# Designing a minibinder against a Xanthomonadaceae porin family protein

Target, a porin family protein from Xanthomonadaceae: MKKHFVLAIGLALASLSAPAMAEGQGFVRFEAGSSDVEFEFDGFRGSDEDTAYGVRGGYWFNPNVAIEGFYTRYYSQRYDDGFESASLKLHAVGVGVVGKKNFGGDQQGFYISGRGGFARGVATVDVDGSVEEADAGDVKPYVGVGVGYDFSPGFGLGLNYDQVKGGDEGLDVTARTLTLGLELRI

Starting binder: PSKEEVLDMAEKILEPHFLQPMIDEAKEERDNGEISEEEAEEKIKNLQESFKGMVEQIKKMFRRN

A model of the two together, with the target as the first chain:
């Protein structure tokens, strides 16, 4: 099964439990949008576009600063010639921090945000139900910026542009995403 | 399918999305006169060799897991 997806869902659920024990808020955030994935190795540099979607969970210590963890899928493509079918998927899991500034007061109105931390890329190949998975050996940085609107302390929408690095031993992967996010806080 | 057969399918998925567009671009540059036929052939050869190297590195990552 997909251990990283289960871990991400578990982190998101645990994040929603935190507010009952402290002054801050747990949150879960769902994101979807477009991706551009670029591979670079020994002179080869190619890219492709796809859809991205994922989940984030974390804890706002105050209205401006949070920690987060995420699982995001950046790429999923198939091959099917009528006799064999296969798929290749790329995702990452990561942890980091979020900074946010609202212009309508704490957790109200328009906001800008930044986020960043470290992530590990994962590739999955499935041929007719036989699945192989590879974790990248290196942990690489991610950064992002966002704008959005908080309707209440518990609910906001945002648009994020992110860049996530991955790779191992000379293989560099860069995923760039533009996503719409829905965030719930308690 | 064997593990090696699964990994060979990764190349089949990657090639039309990452390699072929670059080959097609080089052929278009040749057809537009931006590079000579010899320059295009060398560029395509280098692209194919580099792509194969990338695929082999990806396969090594899978074999490690």
């Amino acid at each position: 099964m997909k251990k990283h997806f289960v871990l991400a869902i578990g982190l998101a659920l645990a994040s929603l439990s935190a507010p009952a024990m402290a002054e801050g808020q747990g949150f879960v955030r769902f994101e979807a949008g477009s991706s551009d994935v670029e591979f670079e190795f020994d002179g080869f540099r190619g890219s492709d576009e796809d859809t991205a979607y994922g989940v984030r969970g974390g804890y706002w210590f105050n209205p401006n600063v949070a920690i987060e963890g995420f699982y995001t899928r950046y790429y999923s493509q198939r091959y099917d010639d009528g006799f064999e079918s296969a798929s290749l998927k790329l995702h990452a899991v990561g942890v980091g921090v979020v900074g946010k500034k609202n212009f309508g007061g704490d957790q109200q109105g328009f906001y800008i945000s930044g986020r960043g931390g470290f992530a590990r890329g994962v590739a999955t190949v499935d041929v007719d139900g036989s699945v192989e998975e590879a974790d990248a050996g290196d942990v690489k940085p991610y950064v992002g910026v966002g704008v959005g609107y908080d309707f209440s302390p518990g609910f906001g929408l945002g648009l994020n542009y992110d860049q996530v690095k991955g790779g191992d031993e000379g293989l560099d992967v860069t995923a760039r995403t533009l996503t719409l996010g829905l965030e719930l806080r308690i | 399918p064997s593990k090696e057969e699964v990994l060979d399918m990764a190349e089949k998925i990657l090639e039309p999305h990452f390699l072929q567009p670059m080959i097609d671009e080089a052929k278009e540059e040749r057809d537009n006169g931006e590079i000579s036929e010899e320059e295009a052939e060398e560029k395509i050869k280098n692209l194919q060799e580099s792509f194969k190297g990338m695929v082999e590195q990806i396969k090594k990552m899978f074999r490690r897991n």

Every structure and outcome here comes from computational prediction rather than measurement.

Candidate 1. The binder's leucine 19 goes to valine and glutamine 57 to aspartate. Leu19 only grazes target Phe44, while Gln57 rests on target Phe41. The calculation strongly disfavors the pair, and no reliable binding pose emerges. A charge beside an aromatic ring may be unwelcome, but either substitution could be responsible.

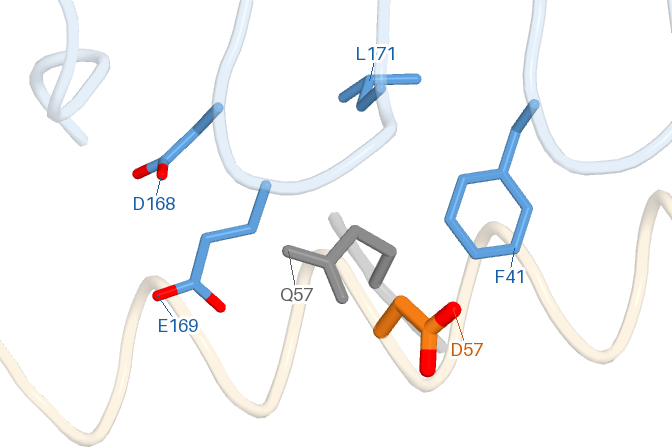
Glutamine 57 to aspartate, overlaid on the earlier pose near target Phe41 and Glu169, with the old side chain gray, the new one orange and target residues blue. Here and below, any dashes link polar atoms that lie close in one sampled model; some don't hold up in repeat predictions, and the text doesn't count them.

Candidate 2. Leucine 19 to valine returns, now with arginine 64 to asparagine. Arg64 forms a salt bridge with target Asp168. This version is heavily disfavored and cannot be placed with confidence. Neutral asparagine would forfeit the bridge, though valine, a poorer helix former than leucine, is also a suspect.

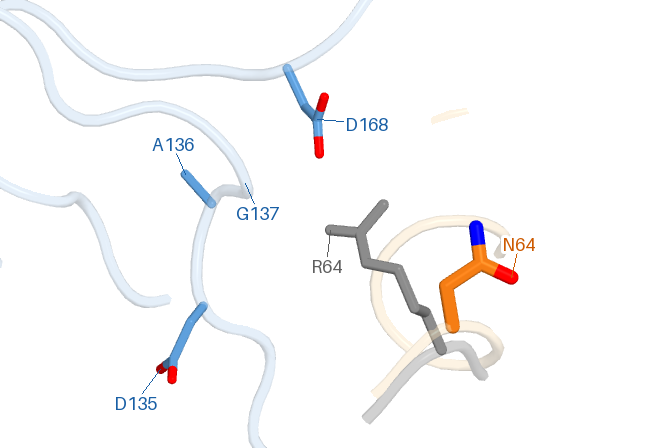
Arginine 64 to asparagine, near target Ala136 and Asp168.

Candidate 3. Next come histidine 17 to asparagine and leucine 19 to phenylalanine. His17 hydrogen-bonds to target Asp48 and touches Gln77; Leu19 brushes target Phe44. The calculation strongly disfavors the result, finding no dependable pose. Every substitution at 19 so far has had a partner, so its role remains unclear.

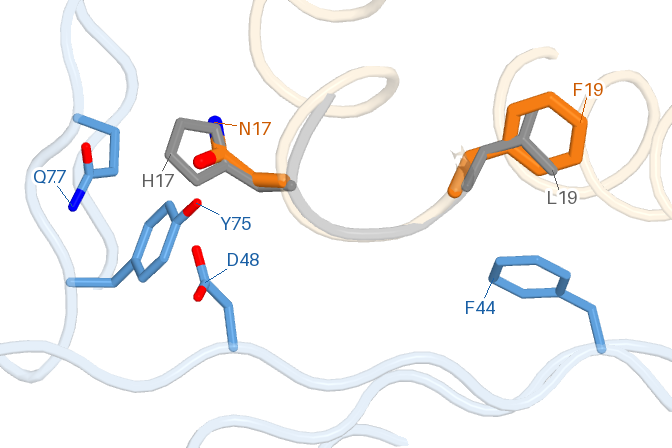
Histidine 17 to asparagine and leucine 19 to phenylalanine, with target Phe44, Asp48 and Gln77.

Candidate 4. Valine 6 to threonine is paired with glycine 53 to leucine. Val6 sits against target Val125, Val127 and Glu132, and Gly53 scarcely reaches target Phe41. The calculation is essentially indifferent, so the starting design remains the running best. Threonine, shaped much like valine, keeps the same neighbors, while Leu53 meets Phe41 with no evident net benefit.

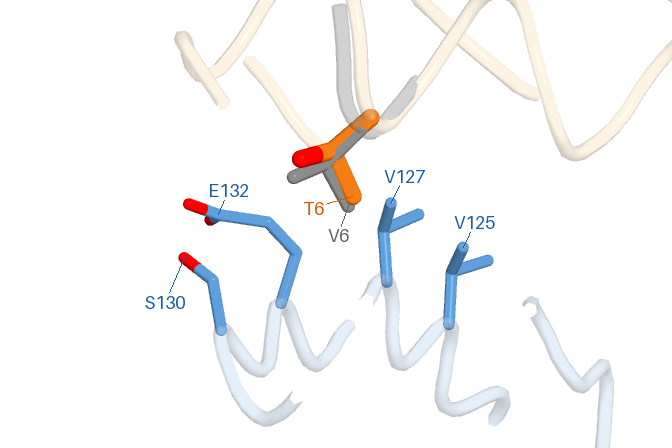
Valine 6 to threonine, beside target Val125, Val127 and Glu132.

Candidate 5. Here the substitutions are phenylalanine 62 to tyrosine and arginine 64 to phenylalanine. Phe62 covers target Ala123, Val125 and Glu132 through Ala134, and Arg64 pairs with target Asp168. The combination is sharply disfavored, with no trustworthy pose. The added hydroxyl might crowd its site, or the missing positive charge might be the problem.

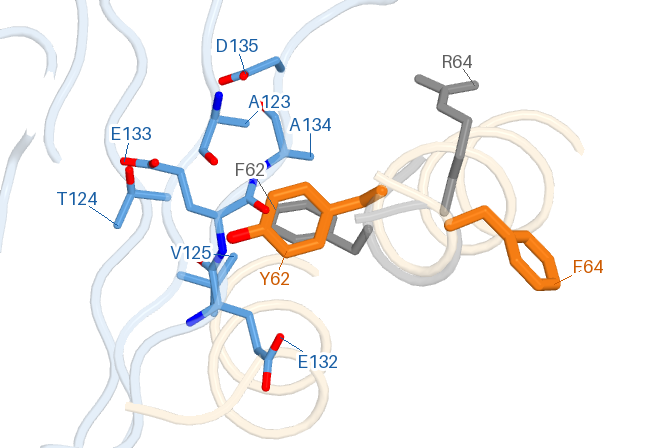
Phenylalanine 62 to tyrosine and arginine 64 to phenylalanine, overlaid on the earlier pose near target Ala123, Val125 and Ala134.

Candidate 6. Methionine 9 to tyrosine comes with serine 50 to lysine. Met9 lies among target Tyr79, Glu84, Ala86 and Val127, and Ser50 touches target Phe44. The calculation favors this candidate, which becomes the running best. Tyr9 retains those neighbors and hydrogen-bonds to target Asp81 and Glu84. Lys50 still meets Phe44, and gives target Asp42 both a salt bridge and a backbone hydrogen bond. Each combines packing with a polar group suited to an acidic loop, so either or both may help.

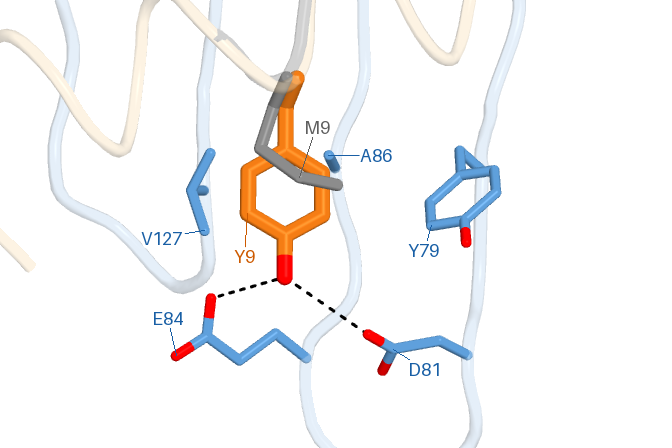
Methionine 9 to tyrosine, among target Tyr79, Asp81, Glu84 and Val127.

Candidate 7. Glutamine 57 to asparagine accompanies phenylalanine 62 to valine. In the running best, Gln57 touches target Phe41 and hydrogen-bonds to the Glu169 backbone, while Phe62 spans the target patch from Ala123 to Ala134. This pair is disfavored. Asn57 preserves both interactions, but Val62 hardly reaches even Ala134, making the lost ring the likelier cause.

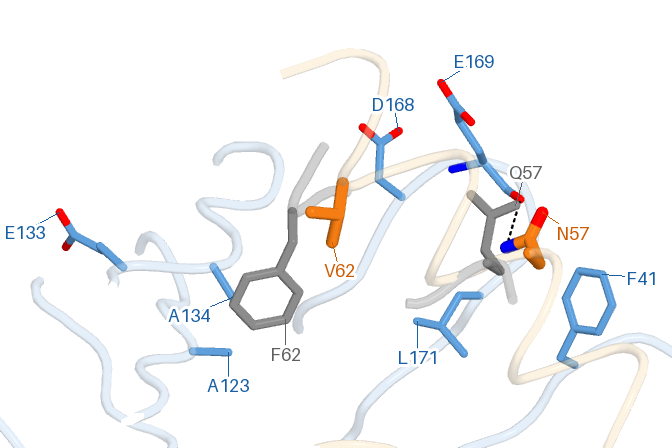
Phenylalanine 62 to valine and glutamine 57 to asparagine, with target Phe41, Ala134 and Glu169.

Candidate 8. The binder takes lysine 12 to tryptophan and histidine 17 to phenylalanine. Lys12 leans on target Tyr79, and His17 now hydrogen-bonds to both Asp48 and Gln77 of the target. Strongly disfavored by the calculation, the candidate has no credible pose. Phenylalanine cannot supply those bonds, although the bulky tryptophan may share the blame.

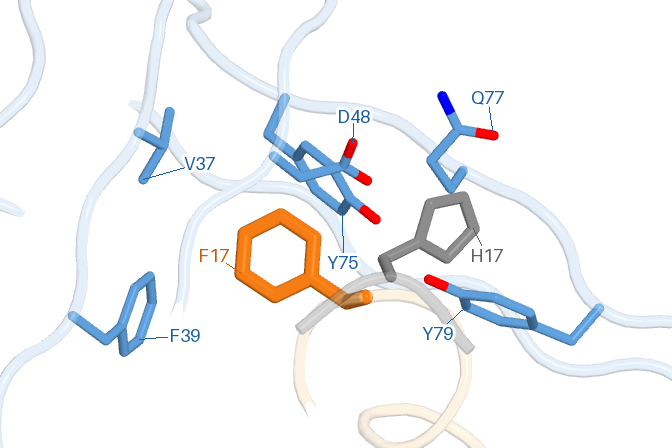
Histidine 17 to phenylalanine, near target Asp48, Tyr75 and Gln77.

Candidate 9. Phenylalanine 18 to serine is combined with isoleucine 58 to tyrosine. Phe18 nestles among target Phe39, Phe44, Tyr75 and Gly46 through Asp48; Ile58 also contacts Phe39. The calculation disfavors this by a wide margin and settles on no convincing arrangement. Serine would probably leave a gap in the aromatic cluster, and Tyr58 might crowd it.

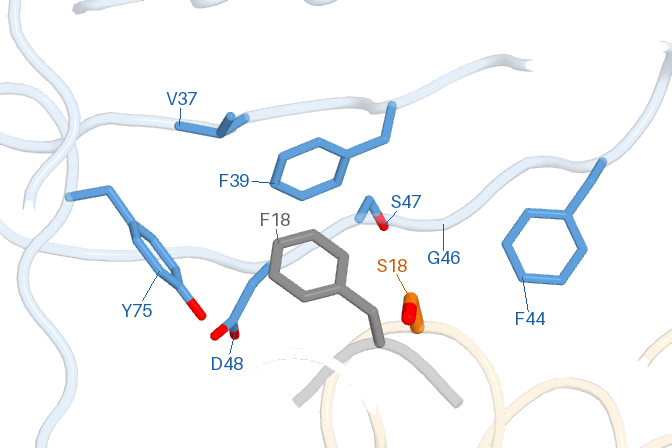
Phenylalanine 18 to serine, among target Phe39, Phe44 and Tyr75.

Candidate 10. Methionine 61 to leucine joins arginine 64 to lysine. Both old residues meet target Asp168, through packing and a salt bridge respectively. The calculation shows no real preference, and neither substitution is kept. Leu61 stays against Asp168, while Lys64 pairs with target Glu169 instead, suggesting that this acidic loop accepts either positive side chain.

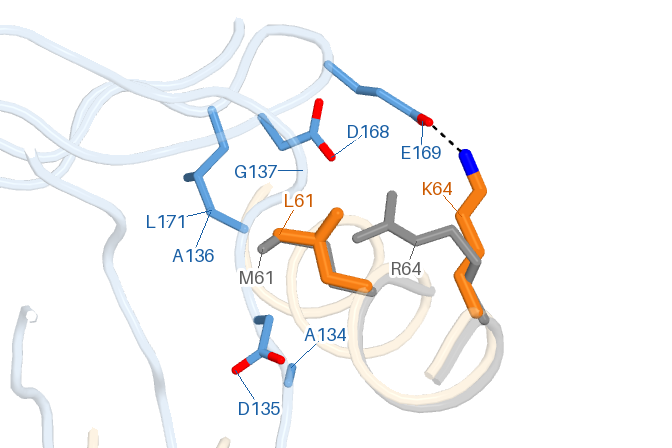
Methionine 61 to leucine and arginine 64 to lysine, beside target Asp168 and Glu169.

Candidate 11. The sole substitution is phenylalanine 51 to methionine, at a position that presses against target Phe44. It is strongly disfavored. Met51 still touches Phe44, so the contacts do not explain such a large drop. Perhaps the rigid ring fits better or supports the binder's own fold.

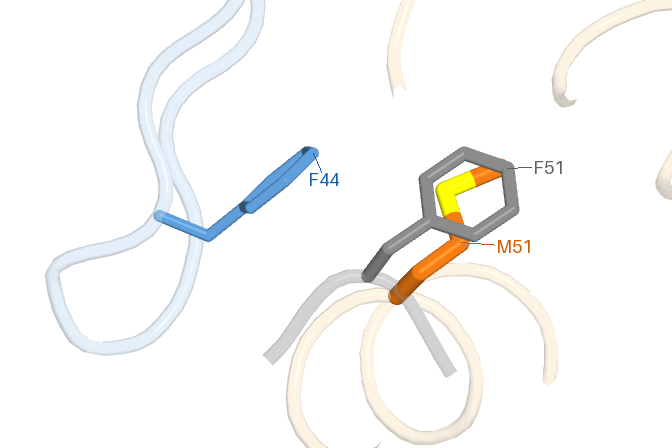
Phenylalanine 51 to methionine, next to target Phe44.

Candidate 12. Glutamine 57 to leucine replaces the residue that touches target Phe41 and bonds to the Glu169 backbone. The calculation neither favors nor disfavors it appreciably, and glutamine stays. Leu57 gives up the hydrogen bond but packs against target Leu171 as well as Phe41, apparently an even trade.

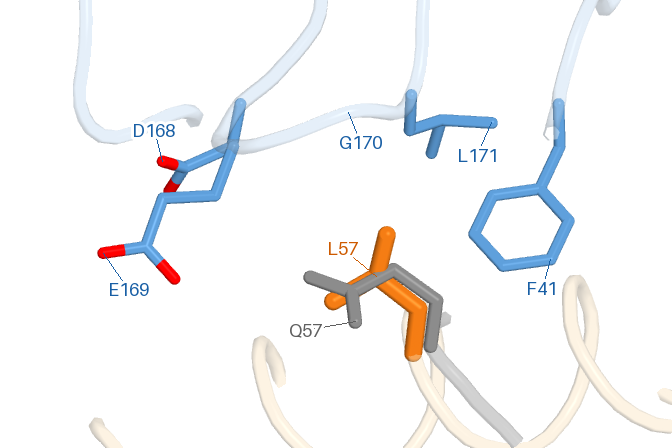
Glutamine 57 to leucine, near target Phe41, Glu169 and Leu171.

Candidate 13. Phenylalanine 18 to tyrosine alters the ring lying among target Phe39, Phe44 and Tyr75. The substitution is favored and enters the running best. Tyr18 keeps all the old neighbors and adds a hydrogen bond to the backbone of target Val37. The likely advantage is a polar anchor gained without giving up aromatic packing.

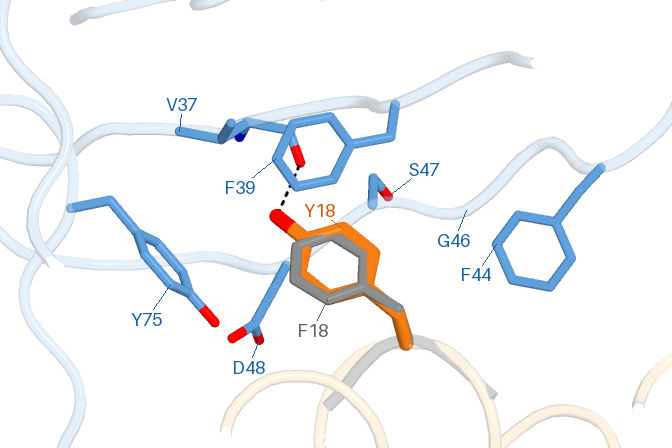
Phenylalanine 18 to tyrosine, with target Val37, Phe39, Phe44 and Tyr75.

Candidate 14. Phenylalanine 62 to leucine changes the residue covering target Ala123 through Val125 and Glu132 through Ala134. The calculation disfavors it. Of that patch, Leu62 reaches only Ala134. As with valine, being hydrophobic seems insufficient without the breadth of a ring.

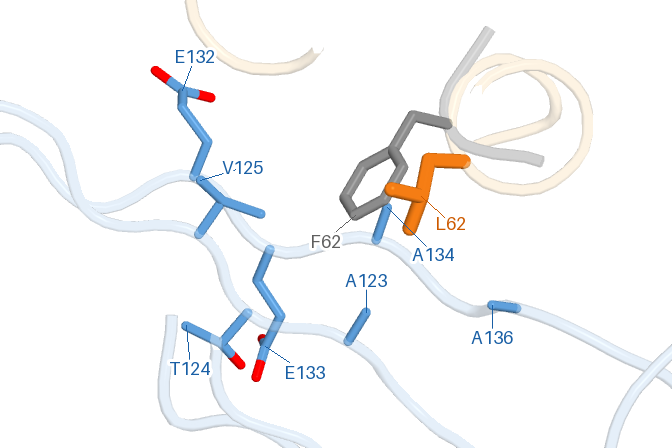
Phenylalanine 62 to leucine, near target Ala123, Val125 and Ala134.

Candidate 15. Alanine 10 to isoleucine is paired with histidine 17 to arginine. Ala10 only skims target Leu88 and Val125, while His17 hydrogen-bonds to target Asp48 and Gln77. The calculation favors the pair, and both are carried forward. Ile10 now packs against Val125, and Arg17 forms a salt bridge with Asp48 while keeping a hydrogen bond to Gln77. Fuller packing and complementary charge are both plausible reasons, but cannot be separated here.

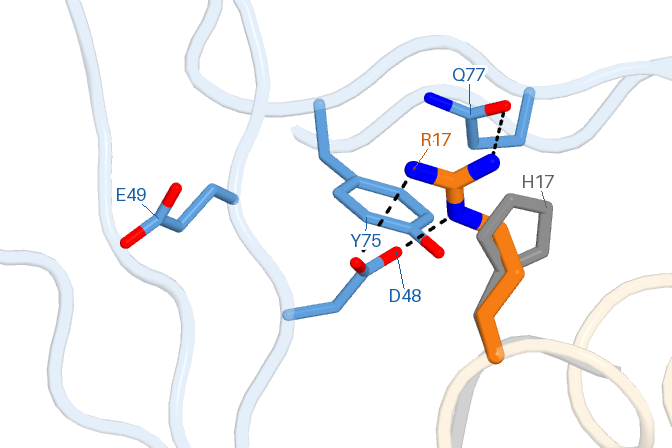
Histidine 17 to arginine, beside target Asp48 and Gln77.

The best design overall is candidate 15, carrying Tyr9, Ile10, Arg17, Tyr18 and Lys50. The calculation greatly favors it over the start and models its interface with confidence.

Final binder: PSKEEVLDYIEKILEPRYLQPMIDEAKEERDNGEISEEEAEEKIKNLQEKFKGMVEQIKKMFRRN

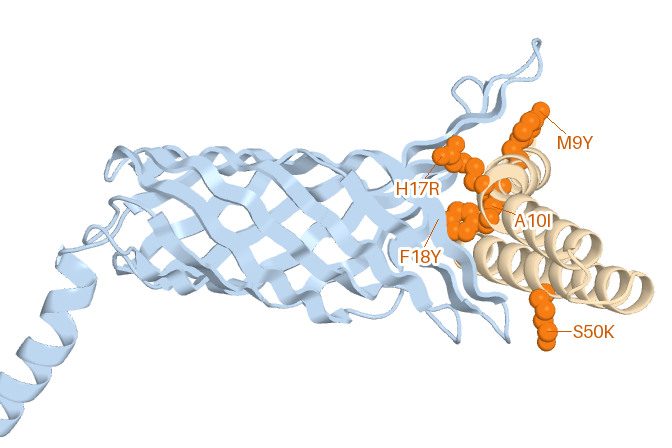
The final complex, with the target pale blue, the binder pale orange and side chains that differ from the start as orange spheres.

For this target, the predictions favor aromatic rings on the strands. The clearest evidence is for binder Tyr18 in the target's Phe39, Phe44 and Tyr75 cluster, Phe51 against target Phe44, and Phe62 across target Val125 and Ala134. Binder Val6, Ile10, Ile13, Leu14, Met54 and Ile58 supply the surrounding hydrophobic packing.

Nearby acids appear to suit hydrogen-bond donors and positive charges: binder Tyr9 at target Glu84, Arg17 at Asp48, Lys50 at Asp42, and arginine or lysine at 64 facing Asp168 or Glu169. This evidence comes from paired substitutions, so it is less certain. Binder position 57 accepts glutamine or leucine.

The predictions argue against methionine at binder position 51 and smaller aliphatic residues at 62. More tentatively, since each was tried only alongside another substitution, they discourage serine at 18, asparagine or phenylalanine at 17 or 64, aspartate at 57, and replacing Leu19.